User: The target is a bacterial VOC family protein.

Target sequence: MFQLDHIGIVVKSLEEAVPLWCAMLSYPAEAVEYHEVPSEGVRIAMLTGNTKLELLEATDPAGSVQRFLEKRGPGLHHLCFESGDVDQAHGRLSDAGMQLLSESPFQGAEGRVFFIHPKSACGVLTELVELDETGEAG

Starting minibinder sequence: MSDAEIYQKVIRSAAFMVSFGDSLDEVIEELEETIEELKREGASPRLIEALERVKRYLERLAQ

The two are predicted to dock like this:
Amino acid sequence: MFQLDHIGIVVKSLEEAVPLWCAMLSYPAEAVEYHEVPSEGVRIAMLTGNTKLELLEATDPAGSVQRFLEKRGPGLHHLCFESGDVDQAHGRLSDAGMQLLSESPFQGAEGRVFFIHPKSACGVLTELVELDETGEAG
Amino acid sequence: MSDAEIYQKVIRSAAFMVSFGDSLDEVIEELEETIEELKREGASPRLIEALERVKRYLERLAQ
């Protein structure tokens, strides 16, 4: 079974959301890691346990995270699983008739990825990743 | 922003749009506008060709 790599949750504000999630999960606030990703219009607060919880705050008013907030409000955005050979996974799921959002996997920050349309994944946007060969993010 | 970063941003934008219920037709329309803007800004022919391929793929998916 592919292992869960991270859960992405869109929030209105990291200032408000981080204390709530730390309290709910008994996670020390000083252990939260922050990353700004201007190319994706997002600021990320990451809580790391047996998987990663990524709280996503929009930083680009024209970006896709801001659009998610406007249409859906805050909430679960996507699940990401580590697939190993992502080309093989893409081909298998395409052959099974799943709607994949790209014709082939593409390079992301942590490795090569593709997305599965929510209609093929019970309403959940799902990402599969092959982590870079060194086992380190990008 | 590199061509690879622009390509990735386009795919992620499509993913976010469908996650909140936008149709593939709406994604394709947004992509068309993005491609035209990039052409006016002088983006490389290689990037434009790659994005046109993305658009054609999404058009097939929407059928």

Advisor: All structures and binding outcomes here are computational estimates, and none has been measured.

User: With the starting design as the baseline, what does the binder mutation R12Y do?

Advisor: R12, on helix 1, lies against target E40 and F115 and forms salt bridges with E40 and E127. By the model, the candidate is about as likely to bind as the baseline, which stays. Y12 loses both bridges but touches target E40, F106 and F115, so aromatic packing may offset the lost charge pairing.

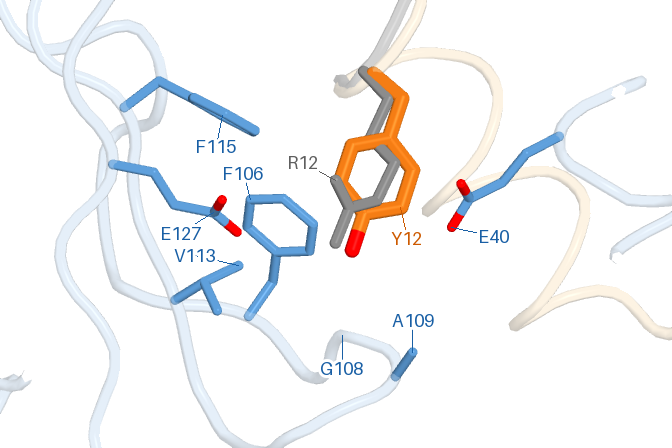
R12Y, with the old side chain in gray, the new one in orange and target residues, including E40, F106, F115 and E127, in blue. These views use one predicted model apiece and draw its polar contacts as dashes; some don't hold up in repeat predictions, and the text doesn't count them.

User: What about Q8W/S19E?

Advisor: On helix 1, Q8 touches target F106, while S19 meets target L125 and hydrogen bonds through its backbone to R72. This candidate is far less likely to bind, by the model, and has no reliable pose. A charge beside nonpolar L125 could be costly, though the bulky tryptophan may also contribute.

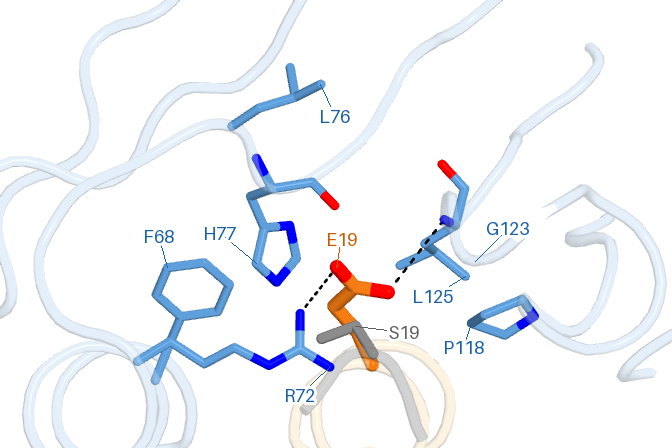
S19E with target F68, R72, H77 and L125.

User: How does Y57K fare?

Advisor: Y57, on helix 3, rests against target L100, S102 and E103 and hydrogen bonds to the L100 backbone. Lysine makes binding far less likely in the model. Its contacts are uncertain, but a flexible, charged chain probably cannot replace a ring that both packs and holds a hydroxyl in place.

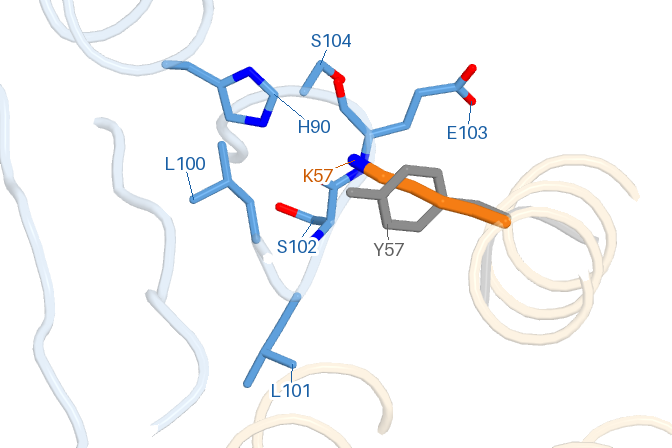
Y57K laid onto the baseline's pose, with target L100, S102 and E103.

User: And R60K, on the same helix?

Advisor: R60 forms a salt bridge with target E103. The modelled likelihood of binding is essentially unchanged, and the baseline is kept. K60 makes no lasting contact with the target, which suggests that this bridge contributes little.

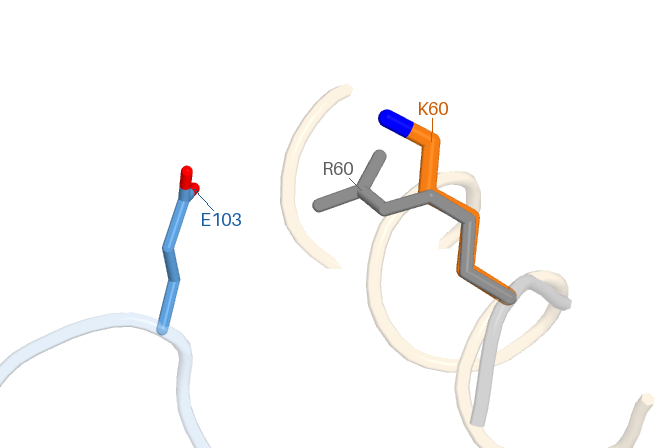
R60K with target E103.

User: What happens with I11E/F16M?

Advisor: Both sit on helix 1, I11 against target F106 and F16 against target S64, V65 and H77. The model finds the candidate less likely to bind and cannot place it with confidence. Putting a carboxylate beside an aromatic ring and removing the binder's own ring could each weaken packing, but their effects are not separated.

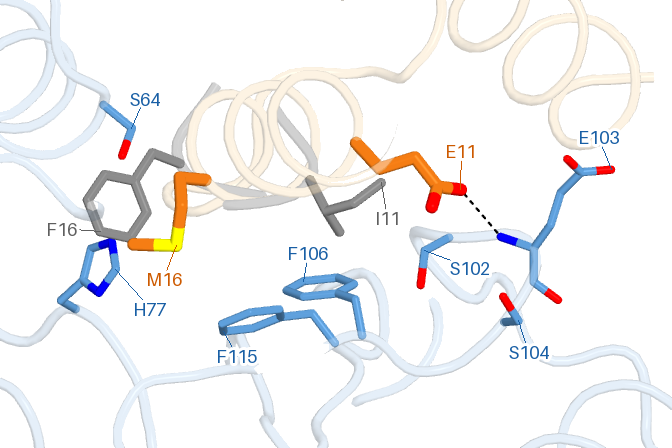
I11E/F16M with target S64, H77, F106 and F115.

User: What does V18E do?

Advisor: V18, on helix 1, nestles against target L101, H117 and P118. With glutamate there, the design is less likely to bind, by the model. No dependable pose emerges, but this largely nonpolar patch probably offers little to repay stripping water from a charge.

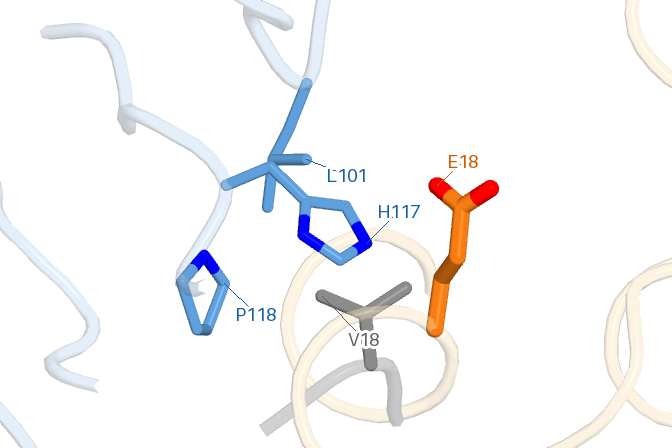
V18E with target L101, H117 and P118.

User: How about Y57M?

Advisor: This removes the ring lying along target L100, S102 and E103, together with its hydrogen bond. The candidate is predicted to be far less likely to bind, and its placement is unresolved. Since neither methionine nor lysine substitutes, the site seems to need tyrosine's shape, its hydroxyl or both.

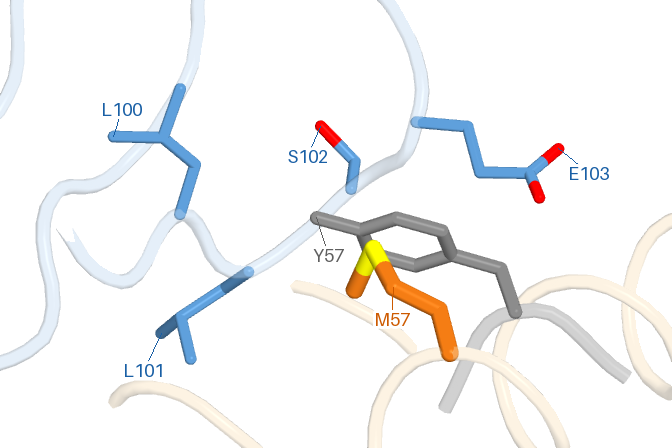
Y57M with target L100, L101, S102 and E103.

User: What comes of R12F/L61S?

Advisor: R12 pairs with target E40 and E127 and touches F115, and L61, on helix 3, leans on target Q99. Binding becomes less likely, by the model, with no trustworthy pose. Because tyrosine is tolerated at binder position 12, lost leucine packing is a plausible cause, although neither mutation is tested alone.

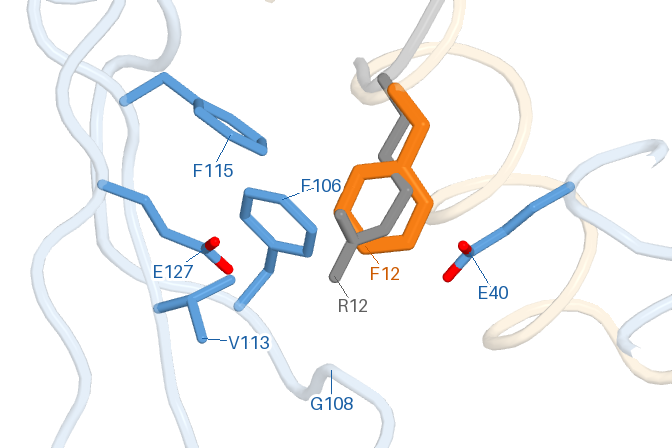
R12F with target E40, F106, F115 and E127.

User: And F16I/D22S?

Advisor: F16 contacts target S64, V65 and H77, while D22, in a binder loop, forms a salt bridge with target K71. The model rates this candidate about equally likely to bind, so the baseline stands. I16 still reaches target S64 and H77, and S22 has no stable partner. Isoleucine apparently preserves enough packing, and the bridge looks dispensable.

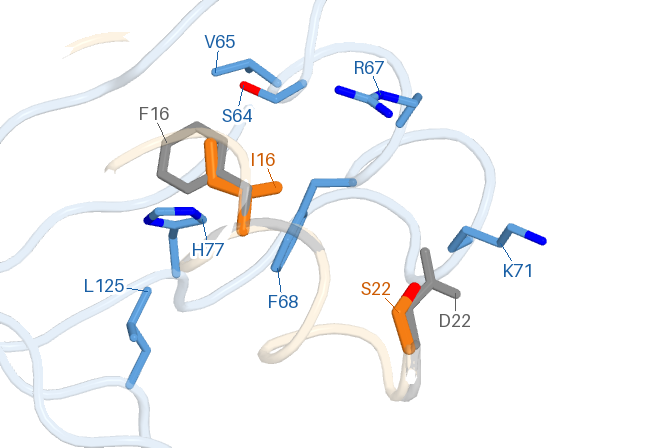
F16I/D22S with target S64, V65, K71 and H77.

User: What is the result for Y7Q/A15L?

Advisor: On helix 1, Y7 only grazes target F106, and A15 sits against target F115 and L125. The pair leaves the design less likely to bind, by the model. The new contacts cannot be read reliably. Leucine may crowd a space that fits a methyl group, though a cost from Y7Q cannot be excluded.

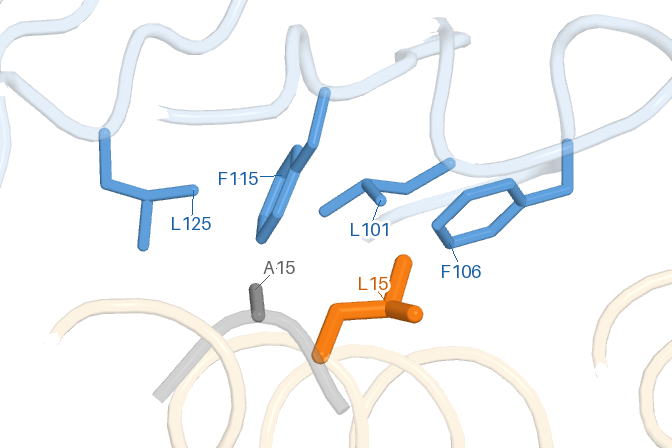
A15L with target L101, F106, F115 and L125.

User: How does R12Q/M17L compare?

Advisor: R12 meets target E40, F115 and E127, and M17, also on helix 1, lies against target R67. This candidate comes out less likely to bind in the prediction, without a settled pose. Glutamine offers neither arginine's charge nor tyrosine's broad face, which may matter, as may the branched side chain at binder position 17.

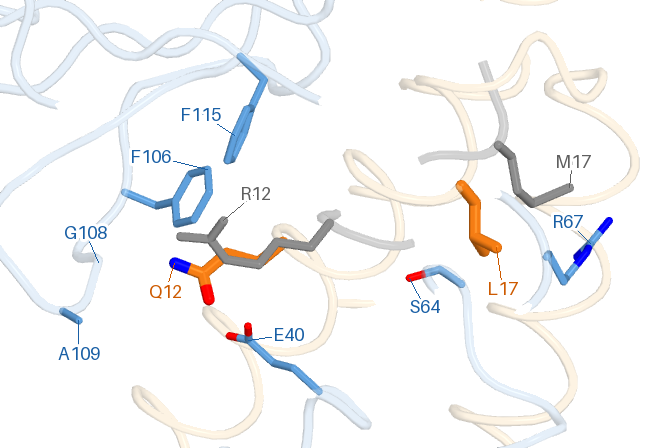
R12Q/M17L with target E40, R67 and F115.

User: What about F16L/L61F?

Advisor: F16 rests on target S64, V65 and H77, and L61 on target Q99. By the model, the swap makes the design far less likely to bind. Its position on the target is uncertain. Both residues stay hydrophobic, so a mismatch of shape at either site is a reasonable guess.

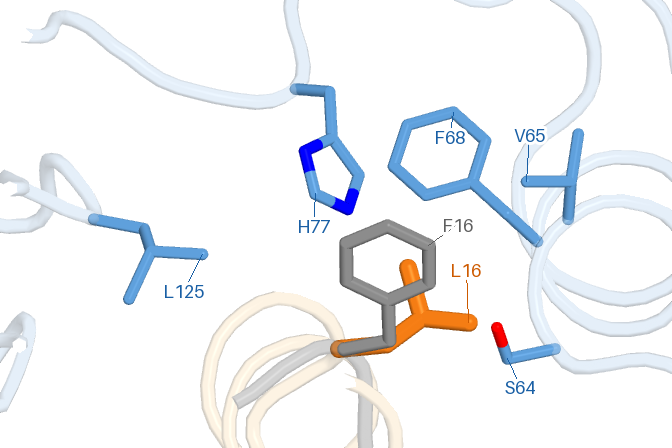
F16L with target S64, V65, F68 and H77.

User: What does Y7R/Q8M do?

Advisor: Y7 brushes target F106, and Q8 sits against the same ring. The predicted chance of binding stays about level, and neither mutation is kept. R7 has no consistent contact, while M8 still touches target F106, suggesting that this end of helix 1 accepts some variation.

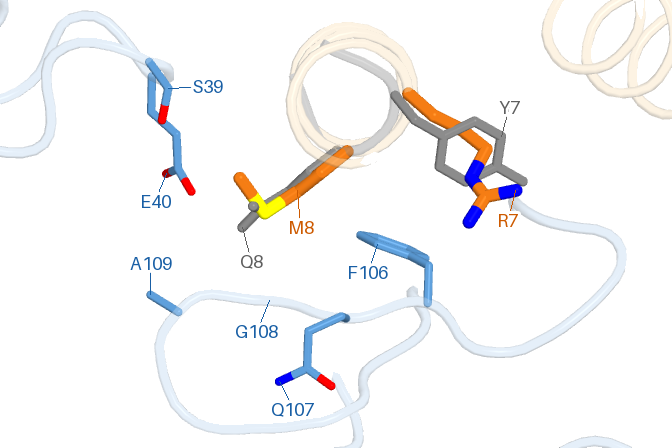
Y7R/Q8M with target S39, F106, Q107 and G108.

User: And I11M/F20N?

Advisor: I11 touches target F106, and F20, at the end of helix 1, lies among target R67, F68, K71 and R72. This candidate is far more likely to bind, by the model, and becomes the baseline.

M11 reaches target S102 as well as F106, while N20 packs only against F68. Binder Q8 shifts from target F106 to G108, binder S19 gains a hydrogen bond to the target H77 backbone, and binder E30 loses its salt bridge with target R67. A flexible methionine and a smaller, polar residue near the basic side chains may let the helix seat better, but the credit belongs to the pair.

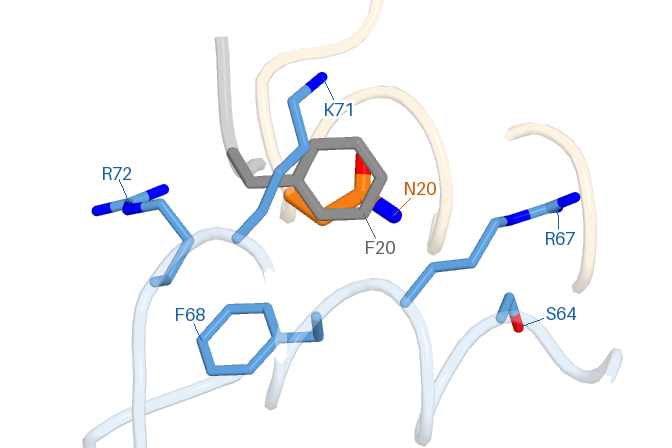
F20N with target S64, R67, F68, K71 and R72.

User: On that baseline, how does Q8V/F16L fare?

Advisor: Q8 now touches target G108, and F16 meets target S64, V65 and H77. The model makes this candidate far less likely to bind. V8 contacts target F106 and G108, and L16 keeps S64 and H77 but loses V65. The tolerated I16 also lacks that contact, so the contacts do not explain the drop. F16L appears in two large setbacks, which casts suspicion on leucine's shape without isolating it.

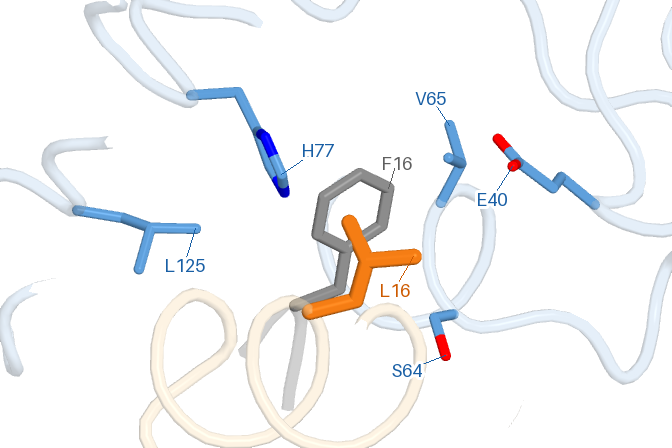
F16L with target E40, S64, V65 and H77.

User: What does R12Y do in this background?

Advisor: R12 still bridges to target E40 and E127 and lies against E40 and F115. With tyrosine, the design is more likely to bind, by the model, and the mutation joins the baseline. Y12 contacts target E40, F106, G108 and F115 and hydrogen bonds to the A109 backbone, while binder Q8 gains a bond to the target G108 backbone. The same mutation is neutral in the starting design, so I11M/F20N may position the ring to fit this target loop more closely.

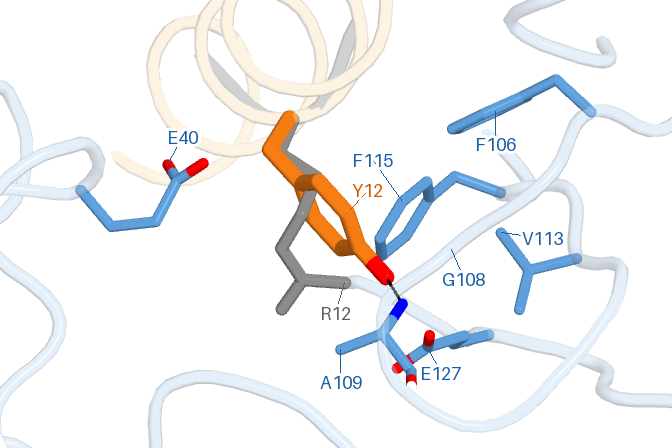
R12Y with target E40, F106, G108, A109 and F115.

User: How about A14V/S19A?

Advisor: A14, on helix 1, has no regular target contact. S19 touches target H77 and L125 and hydrogen bonds to R72 and the H77 backbone. The model judges the candidate more likely to bind, and both mutations are carried forward.

V14 just reaches target L101. A19 gives up the H77 bond but retains the packing and its own backbone bond to target R72. Binder Q8 now touches target S39, and binder Y7 leaves target F106. Extra nonpolar surface or alanine's preference for helices may help, though neither mutation can be credited alone.

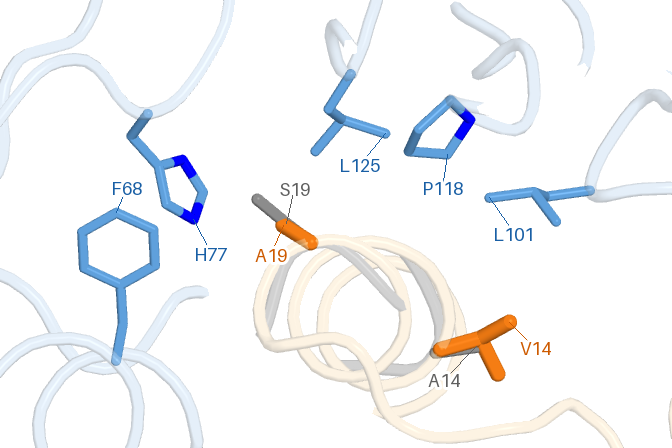
A14V/S19A with target H77, L101 and L125.

User: And Y12F/R60K?

Advisor: Y12 lies against target E40, F106, G108 and F115 and bonds to the A109 backbone, while R60 pairs with target E103. Binding is about as likely as before, by the model, so the baseline holds. F12 keeps the packing without the hydrogen bond, K60 has no persistent contact, and binder Q8 loses its bond to target G108. The ring thus seems to matter more than its hydroxyl.

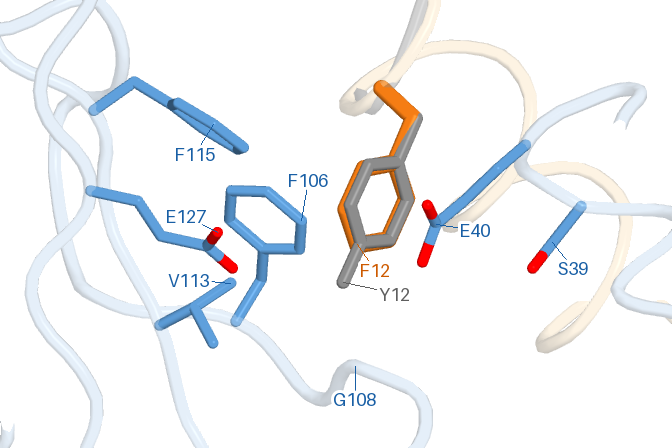
Y12F with target E40, F106, G108 and F115.

User: Which design is best overall?

Advisor: It is the one carrying I11M/R12Y/A14V/S19A/F20N. By the model, it is far more likely to bind than the starting design, and its interface is predicted with confidence.

Final sequence: MSDAEIYQKVMYSVAFMVANGDSLDEVIEELEETIEELKREGASPRLIEALERVKRYLERLAQ

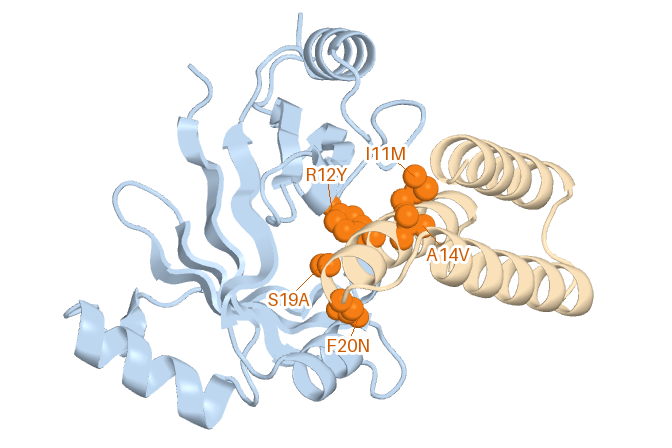
The whole final complex, with the target in pale blue, the binder in pale orange and side chains that differ from the start as orange spheres.

User: What does this target want from a binder?

Advisor: The predictions favor a closely fitting, mostly nonpolar face on helix 1. It has methionine at 11 against target S102 and F106, and an aromatic ring at 12 against target E40, F106, G108 and F115. Alanines at 15 and 19 sit by target L125, and valine at 18 meets target L101, H117 and P118. Phenylalanine at 16 covers target V65 and H77, with isoleucine tolerated in one pairing. A small polar residue appears to suit 20, where asparagine touches target F68 and bonds to the S64 backbone in the final design. The evidence for binder M11 and N20 comes jointly, as does that for V14 and A19.

On helix 3, the predictions favor tyrosine at 57, bonded to the target L100 backbone, while the salt bridges from binder positions 22 and 60 seem optional. They argue most directly against lysine or methionine at 57 and glutamate at 18. Paired mutations also suggest avoiding glutamate at 11 or 19 and leucine at 15 or 16, and keeping binder L61 against target Q99.